Nanobody recognition of a YbaB/EbfC family protein

The target is a YbaB/EbfC family nucleoid-associated protein from Microbacterium, and the starting design is a nanobody (VHH) of 114 residues. Every structure and every judgement of binding here comes from computation rather than experiment.

Target sequence: MSGPGDSSGVPQPTRERLALREAQYAAARARGEEILAAQRAMDAARGTASSYLGEVTATVSARGLLTDLQITPRGAALGPRVLGRLVSTTIREALLDLEGNLIAAVDETGHSEASAALVAEVTGGLRGPLAALDDTDAARQQ

Starting design: QVQLVESGGGLVQAGGSLRLSCAASGSTVKNNAMGWYRQAPGKQRELVAAIIGEDVTMYADSVKGRFTLSRDNAKNTVYLQMNSLKPEDTAVYYCNVKRGGEYWGQGTQVTVSS

Computed backbone of the complex, before any changes:
């Protein structure tokens, strides 16, 4: 706030530079907040899936790491071959759920070039492993 | 946009047989978890049989030894052979596939008369 008599000592170009600098700081802060919101939404993303009767439930982190695997007594009673296949299939489904959730996180946080690039990097890291888990015959039929 | 079409249901006397078919489009049946569920009036939908991955099958206890699940990858179709049918098997039978979610057919009615 200019005091009386002091406003004549601040040249008009200096006031214009201060206003421009303040606008630049506000814009940079808004972009930073958008990027942080996108990062938080993507970091909070999880993938989860359950088998046919809930015998196996798997949860994966935003980076695709298995963070929880729950097997019910009925699931354990299926025997190792059936249970092993069911676990593998359920983890694959959890990763597919995660991919969908990461894409949805972009739609909720804004559409800046920086946010889109971040999501593309993270989801691109999942595409190779998901394609390897999918049948290669299905991929060739596309 | 996976689509599933069930067929092969109908009316049959106890002790008879039926073969249900589930033709898939928009996704292959190979390597996906596919199965059959049934729902009788007033009851919850229950799993009948499922095929997991290439060759692992599981069955509800009530149908073991009577029902056989098979898959024909060339026709993109899953079959449920139902033998020694009982009135308790009367239900609408639904085909299901798990691939990034669950997809269901419209159902086919099986009625077993005593």
């Amino acid at each position: 706030m200019s005091g009386p008599g002091d406003s004549s000592g601040v040249p008009q170009p200096t006031r214009e530079r201060l206003a421009l600098r303040e606008a630049q700081y506000a814009a940079a802060r808004a972009r930073g907040e958008e990027i942080l919101a996108a990062q938080r939404a993507m970091d909070a993303a999880r993938g989860t899936a359950s088998s046919y009767l809930g015998e196996v439930t798997a949860t994966v982190s935003a980076r695709g790491l298995l963070t929880d695997l729950q097997i019910t007594p009925r699931g354990a009673a299926l025997g190792p071959r059936v249970l092993g296949r069911l676990v593998s299939t359920t983890i694959r489904e959890a990763l597919l759920d995660l991919e969908g959730n990461l894409i949805a996180a972009v739609d909720e946080t804004g559409h800046s070039e920086a946010s889109a690039a971040l999501v593309a990097e993270v989801t691109g890291g999942l595409r190779g492993p998901l394609a390897a888990l999918d049948d290669t015959d299905a991929a060739r039929q596309q | 946009q996976v689509q599933l079409v069930e067929s092969g249901g109908g009316l049959v006397q106890a002790g008879g047989s039926l073969r249900l078919s589930c033709a898939a489009s928009g996704s292959t049946v190979k390597n996906n978890a596919m199965g059959w569920y049934r729902q009788a009036p007033g009851k919850q939908r229950e799993l009948v049989a499922a095929i997991i991955g290439e060759d692992v099958t599981m069955y509800a206890d009530s149908v073991k030894g009577r029902f056989t699940l098979s898959r024909d990858n060339a026709k993109n179709t899953v079959y449920l052979q139902m033998n020694s049918l009982k009135p308790e098997d009367t239900a609408v039978y639904y085909c299901n596939v798990k691939r990034g979610g669950e997809y269901w057919g419209q159902g086919t009615q099986v009625t077993v008369s005593s």

The starting nanobody has no dependable position on the target, so none of its contacts can be assigned. Each round makes one or two substitutions in the current lead, the best design up to that point. Residues are numbered sequentially along each chain, not by an antibody scheme.

Round 1. The affinity of the Gly101→Ala variant, altered in CDR3, is predicted to stay about level with that of the starting design. Alanine adds a methyl group and limits backbone freedom, but neither version settles convincingly on the target, so there are no contacts to compare. The starting design remains the current lead.

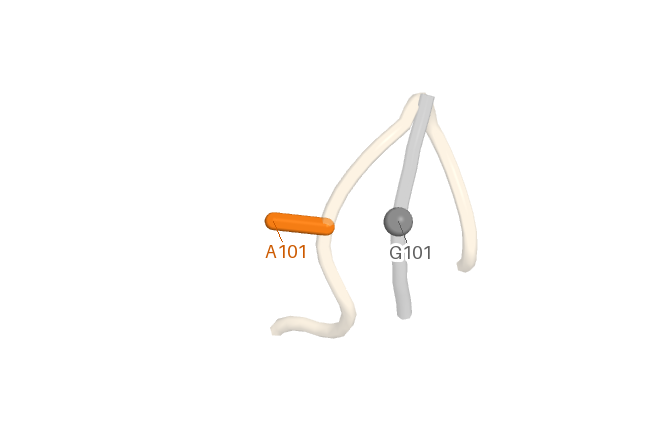
Gly101→Ala is shown with the old side chain in gray and the new in orange; target residues, blue in the close-ups, are too distant to appear here. In every panel, a dashed line is a polar contact in that particular model; the discussion ignores those that don't recur across predictions.

Round 2. With Asp55→Gln in CDR2 and Lys98→Leu in CDR3 in place, predicted binding falls. The pair removes one negative and one positive charge from the binder. Placement is uncertain both before and after, so the loss cannot be traced to a contact or to either substitution. Neither is kept.

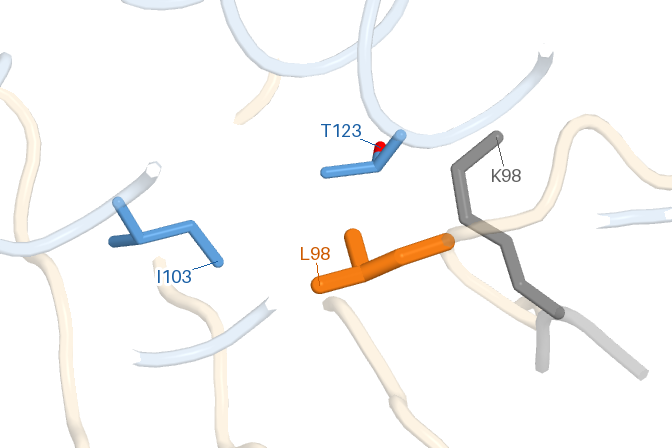
Lys98→Leu is shown with target Ile103 and Thr123, the old binder laid onto the new pose.

Round 3. When Asn31→Arg in CDR1 and Ala50→Phe in CDR2 are modelled, the stability of the complex is essentially unaffected. A long cation and an aromatic ring offer more surface for interaction, yet the nanobody still finds no well-defined orientation. The current lead is unchanged.

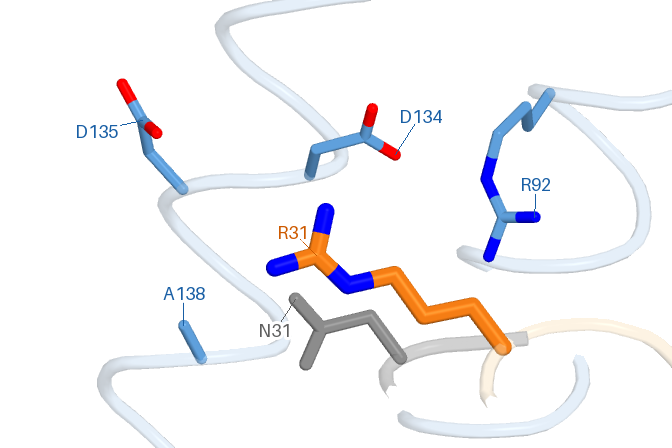
Asn31→Arg is shown with target Arg92, Asp134, Asp135 and Ala138.

Round 4. After Glu54→Asp in CDR2 and Asn96→Thr in CDR3, the interface is predicted to be far more stable. A credible binding mode emerges, in which binder Thr96 hydrogen-bonds to Tyr52 in a target loop, while CDR2 lies against the target helix bearing Arg85, Leu86 and Thr89. Binder Asp54 has no persistent contact. The threonine bond is tempting as an explanation, but the substitutions arrive together, and either could act through loop shape. Both enter the current lead.

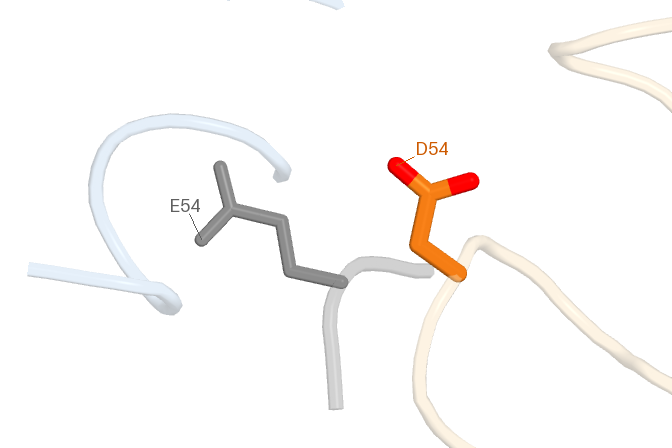
Glu54→Asp is shown, with no target residue near enough to be drawn.

Round 5. The Gly100→Arg variant, altered in CDR3, is set against the current lead, and its computed binding is far inferior. The glycine backbone hydrogen-bonds to target Glu93; with arginine, the whole nanobody loses its reliable placement. A nearby carboxylate might seem to invite a cation, but this position probably depends on the small size or backbone freedom of glycine. Gly100 stays.

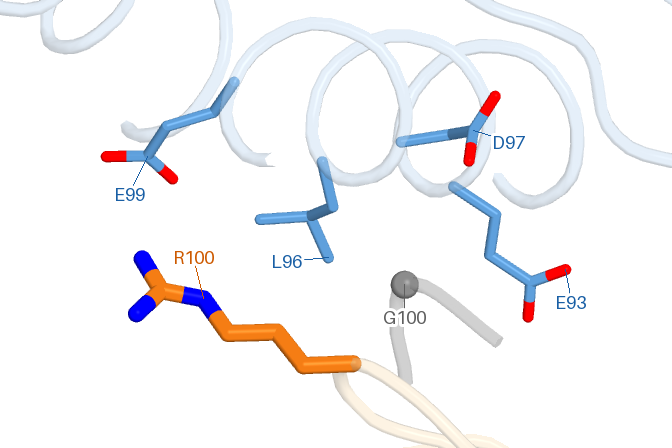
Gly100→Arg is shown with target Glu93, Leu96, Asp97 and Glu99.

Round 6. For the variant with Ala33→Pro in CDR1 and Ile52→Tyr in CDR2, predicted affinity rises relative to the current lead. Proline keeps the backbone hydrogen bond from alanine to target Tyr52 and adds packing against target Thr89. The binder's new tyrosine covers target Arg85, Leu86 and Thr89, as isoleucine does, but also rests against target Tyr52 and hydrogen-bonds to its backbone. Bridging helix and loop in this way plausibly helps, although the share of each substitution is unknown. Nearby, binder Asp54 takes over from Asp55 in a salt bridge with target Arg85, binder Asn32 moves its hydrogen bond from target Glu93 to Arg92, and binder Lys98 leaves target Ser51. Both substitutions are carried forward.

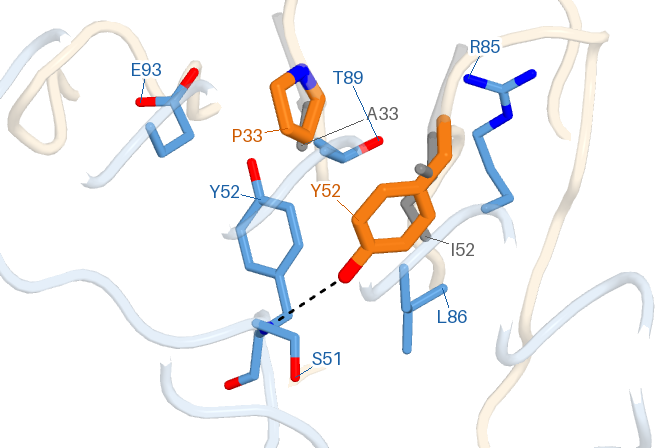
Ile52→Tyr and Ala33→Pro are shown with target Ser51, Tyr52, Arg85, Leu86, Thr89 and Glu93.

Round 7. The modelled affinity of the Thr96→Asn variant stays roughly level with that of the current lead. The restored asparagine hydrogen-bonds to target Tyr52, as threonine does, and adds a backbone bond and packing there without evident benefit. Threonine is therefore dispensable in this background, and either small polar side chain seems to serve. The current lead keeps Thr96.

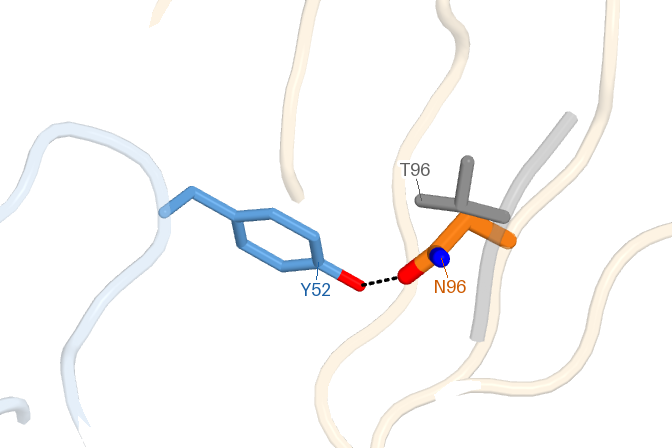
Thr96→Asn is shown with target Tyr52.

Round 8. With Met34→Val in CDR1 and Lys98→Arg in CDR3 in place, binding is expected to stay about level. Binder residue 34 only grazes target Tyr52 in either form. Arginine preserves the lysine's hydrogen bond to the backbone of target Ser50 and its contact with target Tyr52, but not its packing against Glu93. Binder Arg99 also loses its backbone bond to target Glu93, while binder Pro33 gains contact with target Tyr52. These small changes may offset one another, and neither substitution is adopted.

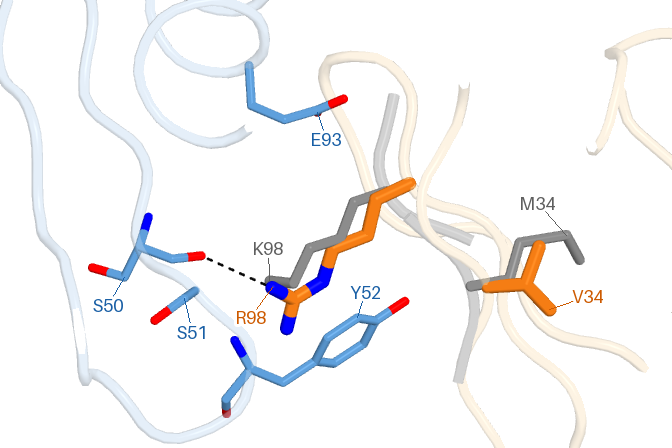
Lys98→Arg and Met34→Val are shown with target Ser50, Ser51, Tyr52 and Glu93.

Round 9. When Met58→Arg in CDR2 is modelled, the complex is stabilized. Methionine makes nonpolar contacts with target Leu78 and Leu86. Arginine lies against target Leu53 and Leu78 and forms a salt bridge with target Glu55, while binder Pro33 gains packing against target Tyr52. The likely advantage is a side chain that offers a hydrocarbon stem to the leucines and a charged tip to the carboxylate. This apparently outweighs the nearness of positively charged target Arg74. Arg58 joins the current lead.

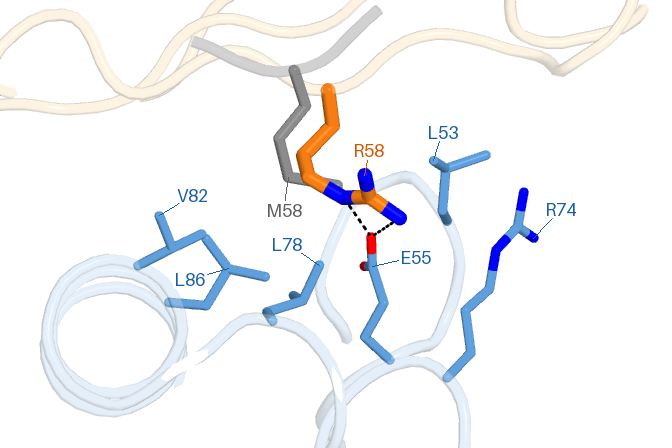
Met58→Arg is shown with target Leu53, Glu55, Arg74, Leu78, Val82 and Leu86.

Round 10. After Gly35→Ile in CDR1 and Val56→Glu in CDR2, the interface is predicted to be less stable. In the current lead, binder Gly35 makes a backbone hydrogen bond to target Tyr52, and binder Val56 sits against target Val82 and Arg85. The variant docks differently, with its isoleucine on target Leu96 and its glutamate just brushing target Arg127. Crowding beside the tyrosine or the loss of nonpolar packing could each explain the move. Both substitutions are dropped.

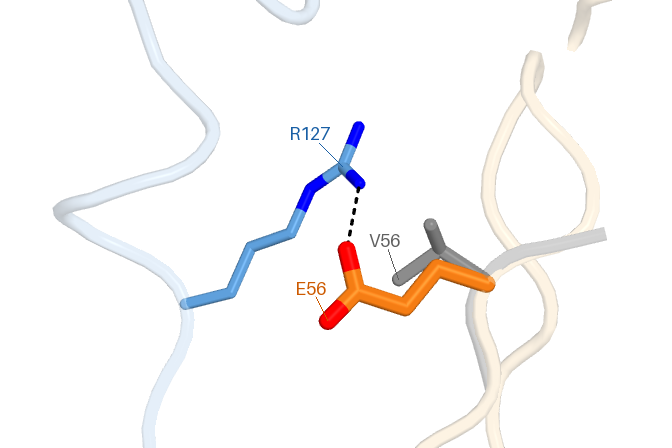
Val56→Glu is shown with target Arg127, the old binder laid onto the new pose.

Round 11. The variant with Asn32→Glu in CDR1 and Val56→Met in CDR2 is compared with the current lead, and its predicted binding is much weaker. Glutamate turns the hydrogen bond with target Arg92 into a salt bridge, but brings negative charge close to target Glu93. Methionine keeps contact with target Val82 and exchanges Arg85 for Leu86, while binder Asp54 gains packing against target Arg85. Charge repulsion or a poorer fit of the longer side chain may be responsible; in either case, a new salt bridge does not guarantee a gain. Neither substitution is retained.

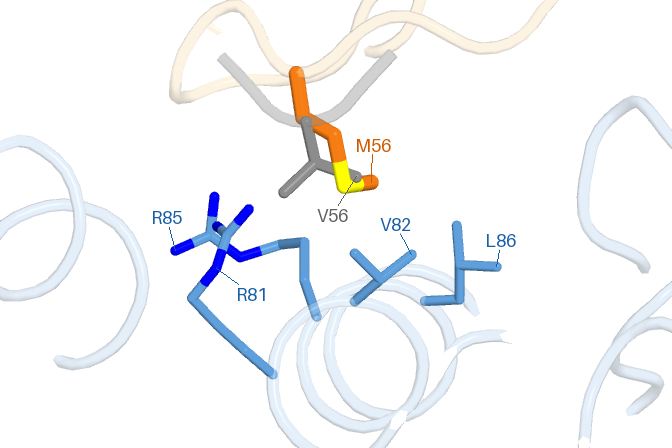
Val56→Met is shown with target Arg81, Val82, Arg85 and Leu86.

Round 12. For the variant with Pro33→Ala and Gly100→Ser, computed affinity falls far below that of the current lead. The nanobody shifts. Its residue 33 still touches target Tyr52 but loses the backbone bond and the contact with Thr89, and serine bonds to target Asp134 in place of glycine's link to Glu93. Binder Tyr52 gives up target Thr89 and the backbone of target Tyr52 for a bond to Glu55. Binder Asn32 leaves target Arg92 and, along with binder Thr28, bonds to target Gln141. Since Ala33 is compatible with the binding mode of round 4, whereas replacing Gly100 alone disrupts it, serine is the likelier cause, though this is unproven. The current lead stands.

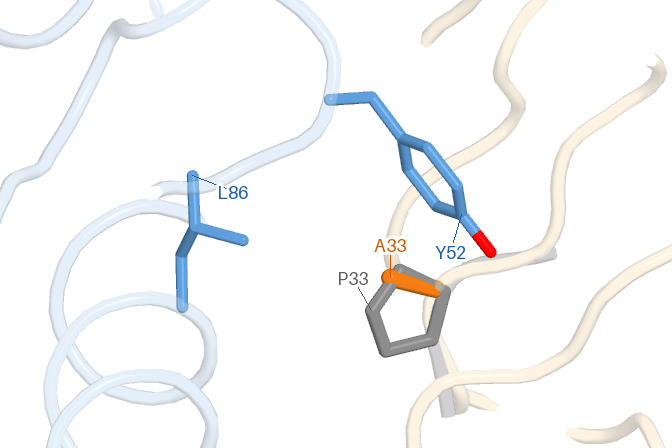
Pro33→Ala is shown with target Tyr52 and Leu86, the old binder laid onto the new pose.

Round 13. With Lys98→Arg alone, the variant's affinity is predicted to remain close to that of the current lead. Both side chains bond to the backbone of target Ser50 and lie against target Tyr52, which may be what matters most here. The contact with target Glu93 disappears, as do those of binder Pro33 with target Tyr52, and the contacts do not explain why this costs so little. Lys98 is kept.

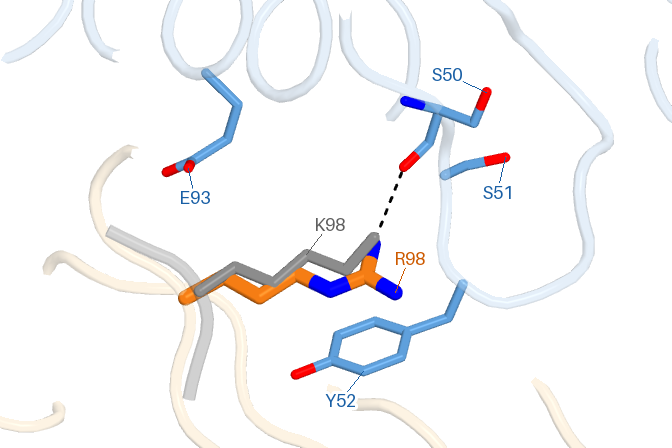
Lys98→Arg is shown with target Ser50, Ser51, Tyr52 and Glu93.

Round 14. With Gly35→Trp and Thr96→Ser in place, predicted binding falls steeply. Both original residues hydrogen-bond to target Tyr52, and the variant can no longer be placed with confidence. Serine retains a hydroxyl, whereas tryptophan puts a large ring where there was no side chain. Crowding at binder position 35 would also fit round 10, although neither round isolates it. The pair is discarded.

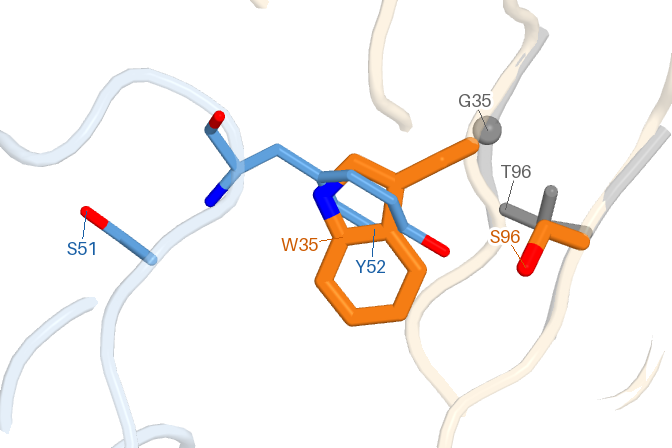
Gly35→Trp and Thr96→Ser are shown with target Ser51 and Tyr52, the variant laid onto the earlier design's pose.

Round 15. When Asn31→Leu and Met34→Ser, both in CDR1, are modelled, the complex is strongly destabilized. Their own contacts explain little: asparagine only skims target Arg92, Asp134 and Asp137, leucine has no lasting partner, and residue 34 remains marginal to target Tyr52. The losses lie elsewhere, in the bonds from binder Asn32, Pro33 and Asp54 to target Arg92, Tyr52 and Arg85, respectively. This methionine usually points into a nanobody's core, so serine may support the loop less well than methionine or the valine of round 8. Neither substitution is taken up.

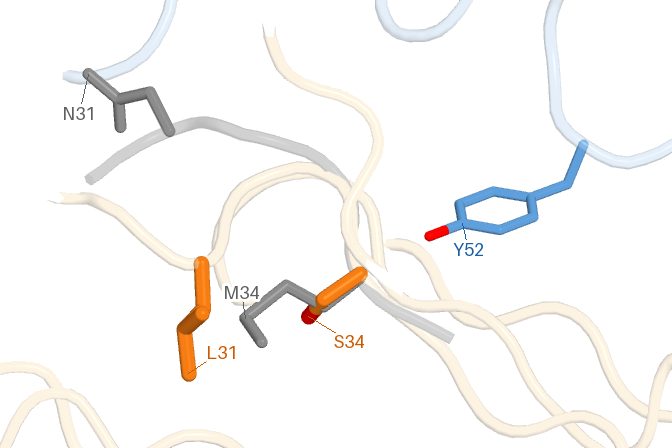
Asn31→Leu and Met34→Ser are shown with target Tyr52, the old binder laid onto the new pose.

The best design overall is that of round 9, which carries Ala33→Pro, Ile52→Tyr, Glu54→Asp, Met58→Arg and Asn96→Thr. It is predicted to bind far better than the starting design, and its interface is modelled with moderate confidence.

Final design: QVQLVESGGGLVQAGGSLRLSCAASGSTVKNNPMGWYRQAPGKQRELVAAIYGDDVTRYADSVKGRFTLSRDNAKNTVYLQMNSLKPEDTAVYYCTVKRGGEYWGQGTQVTVSS

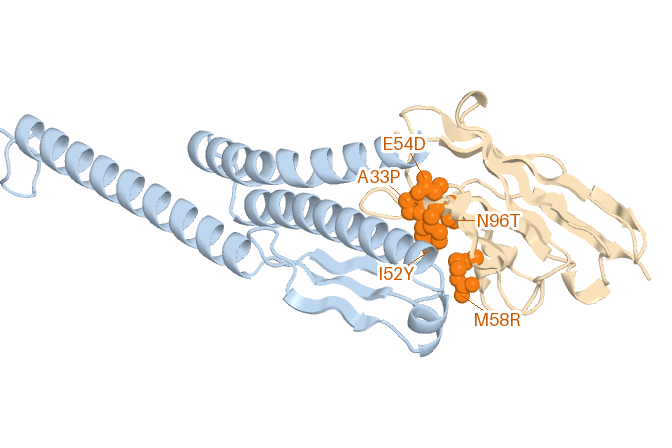
The final complex is shown with the target in pale blue, the binder in pale orange and the side chains that differ from the start as orange spheres.

The predictions favor a binder that surrounds target Tyr52. The backbones of binder Pro33 and Gly35 hydrogen-bond to it, as does threonine or asparagine at position 96, while binder Tyr37, Leu47, Ala50 and Tyr52 pack around it. Lysine or arginine at binder position 98 adds to this enclosure and reaches the backbone of target Ser50.

Along the neighboring helix, the favored binder has tyrosine at 52, a compact valine at 56 and a neutral asparagine at 32, with the backbones of Arg99 and Gly100 meeting target Glu93. Complementary charges complete the site: binder Asp54, Arg58 and Asp61 pair with target Arg85, Glu55 and Arg74, respectively. Of the adopted substitutions, only arginine at 58 shows a predicted gain on its own.

The predictions disfavor replacing binder Gly100. Less certainly, because the evidence comes from paired substitutions, they also disfavor bulk at 35, negative charge at 32, glutamate or methionine at 56, and leucine at 31 together with serine at 34.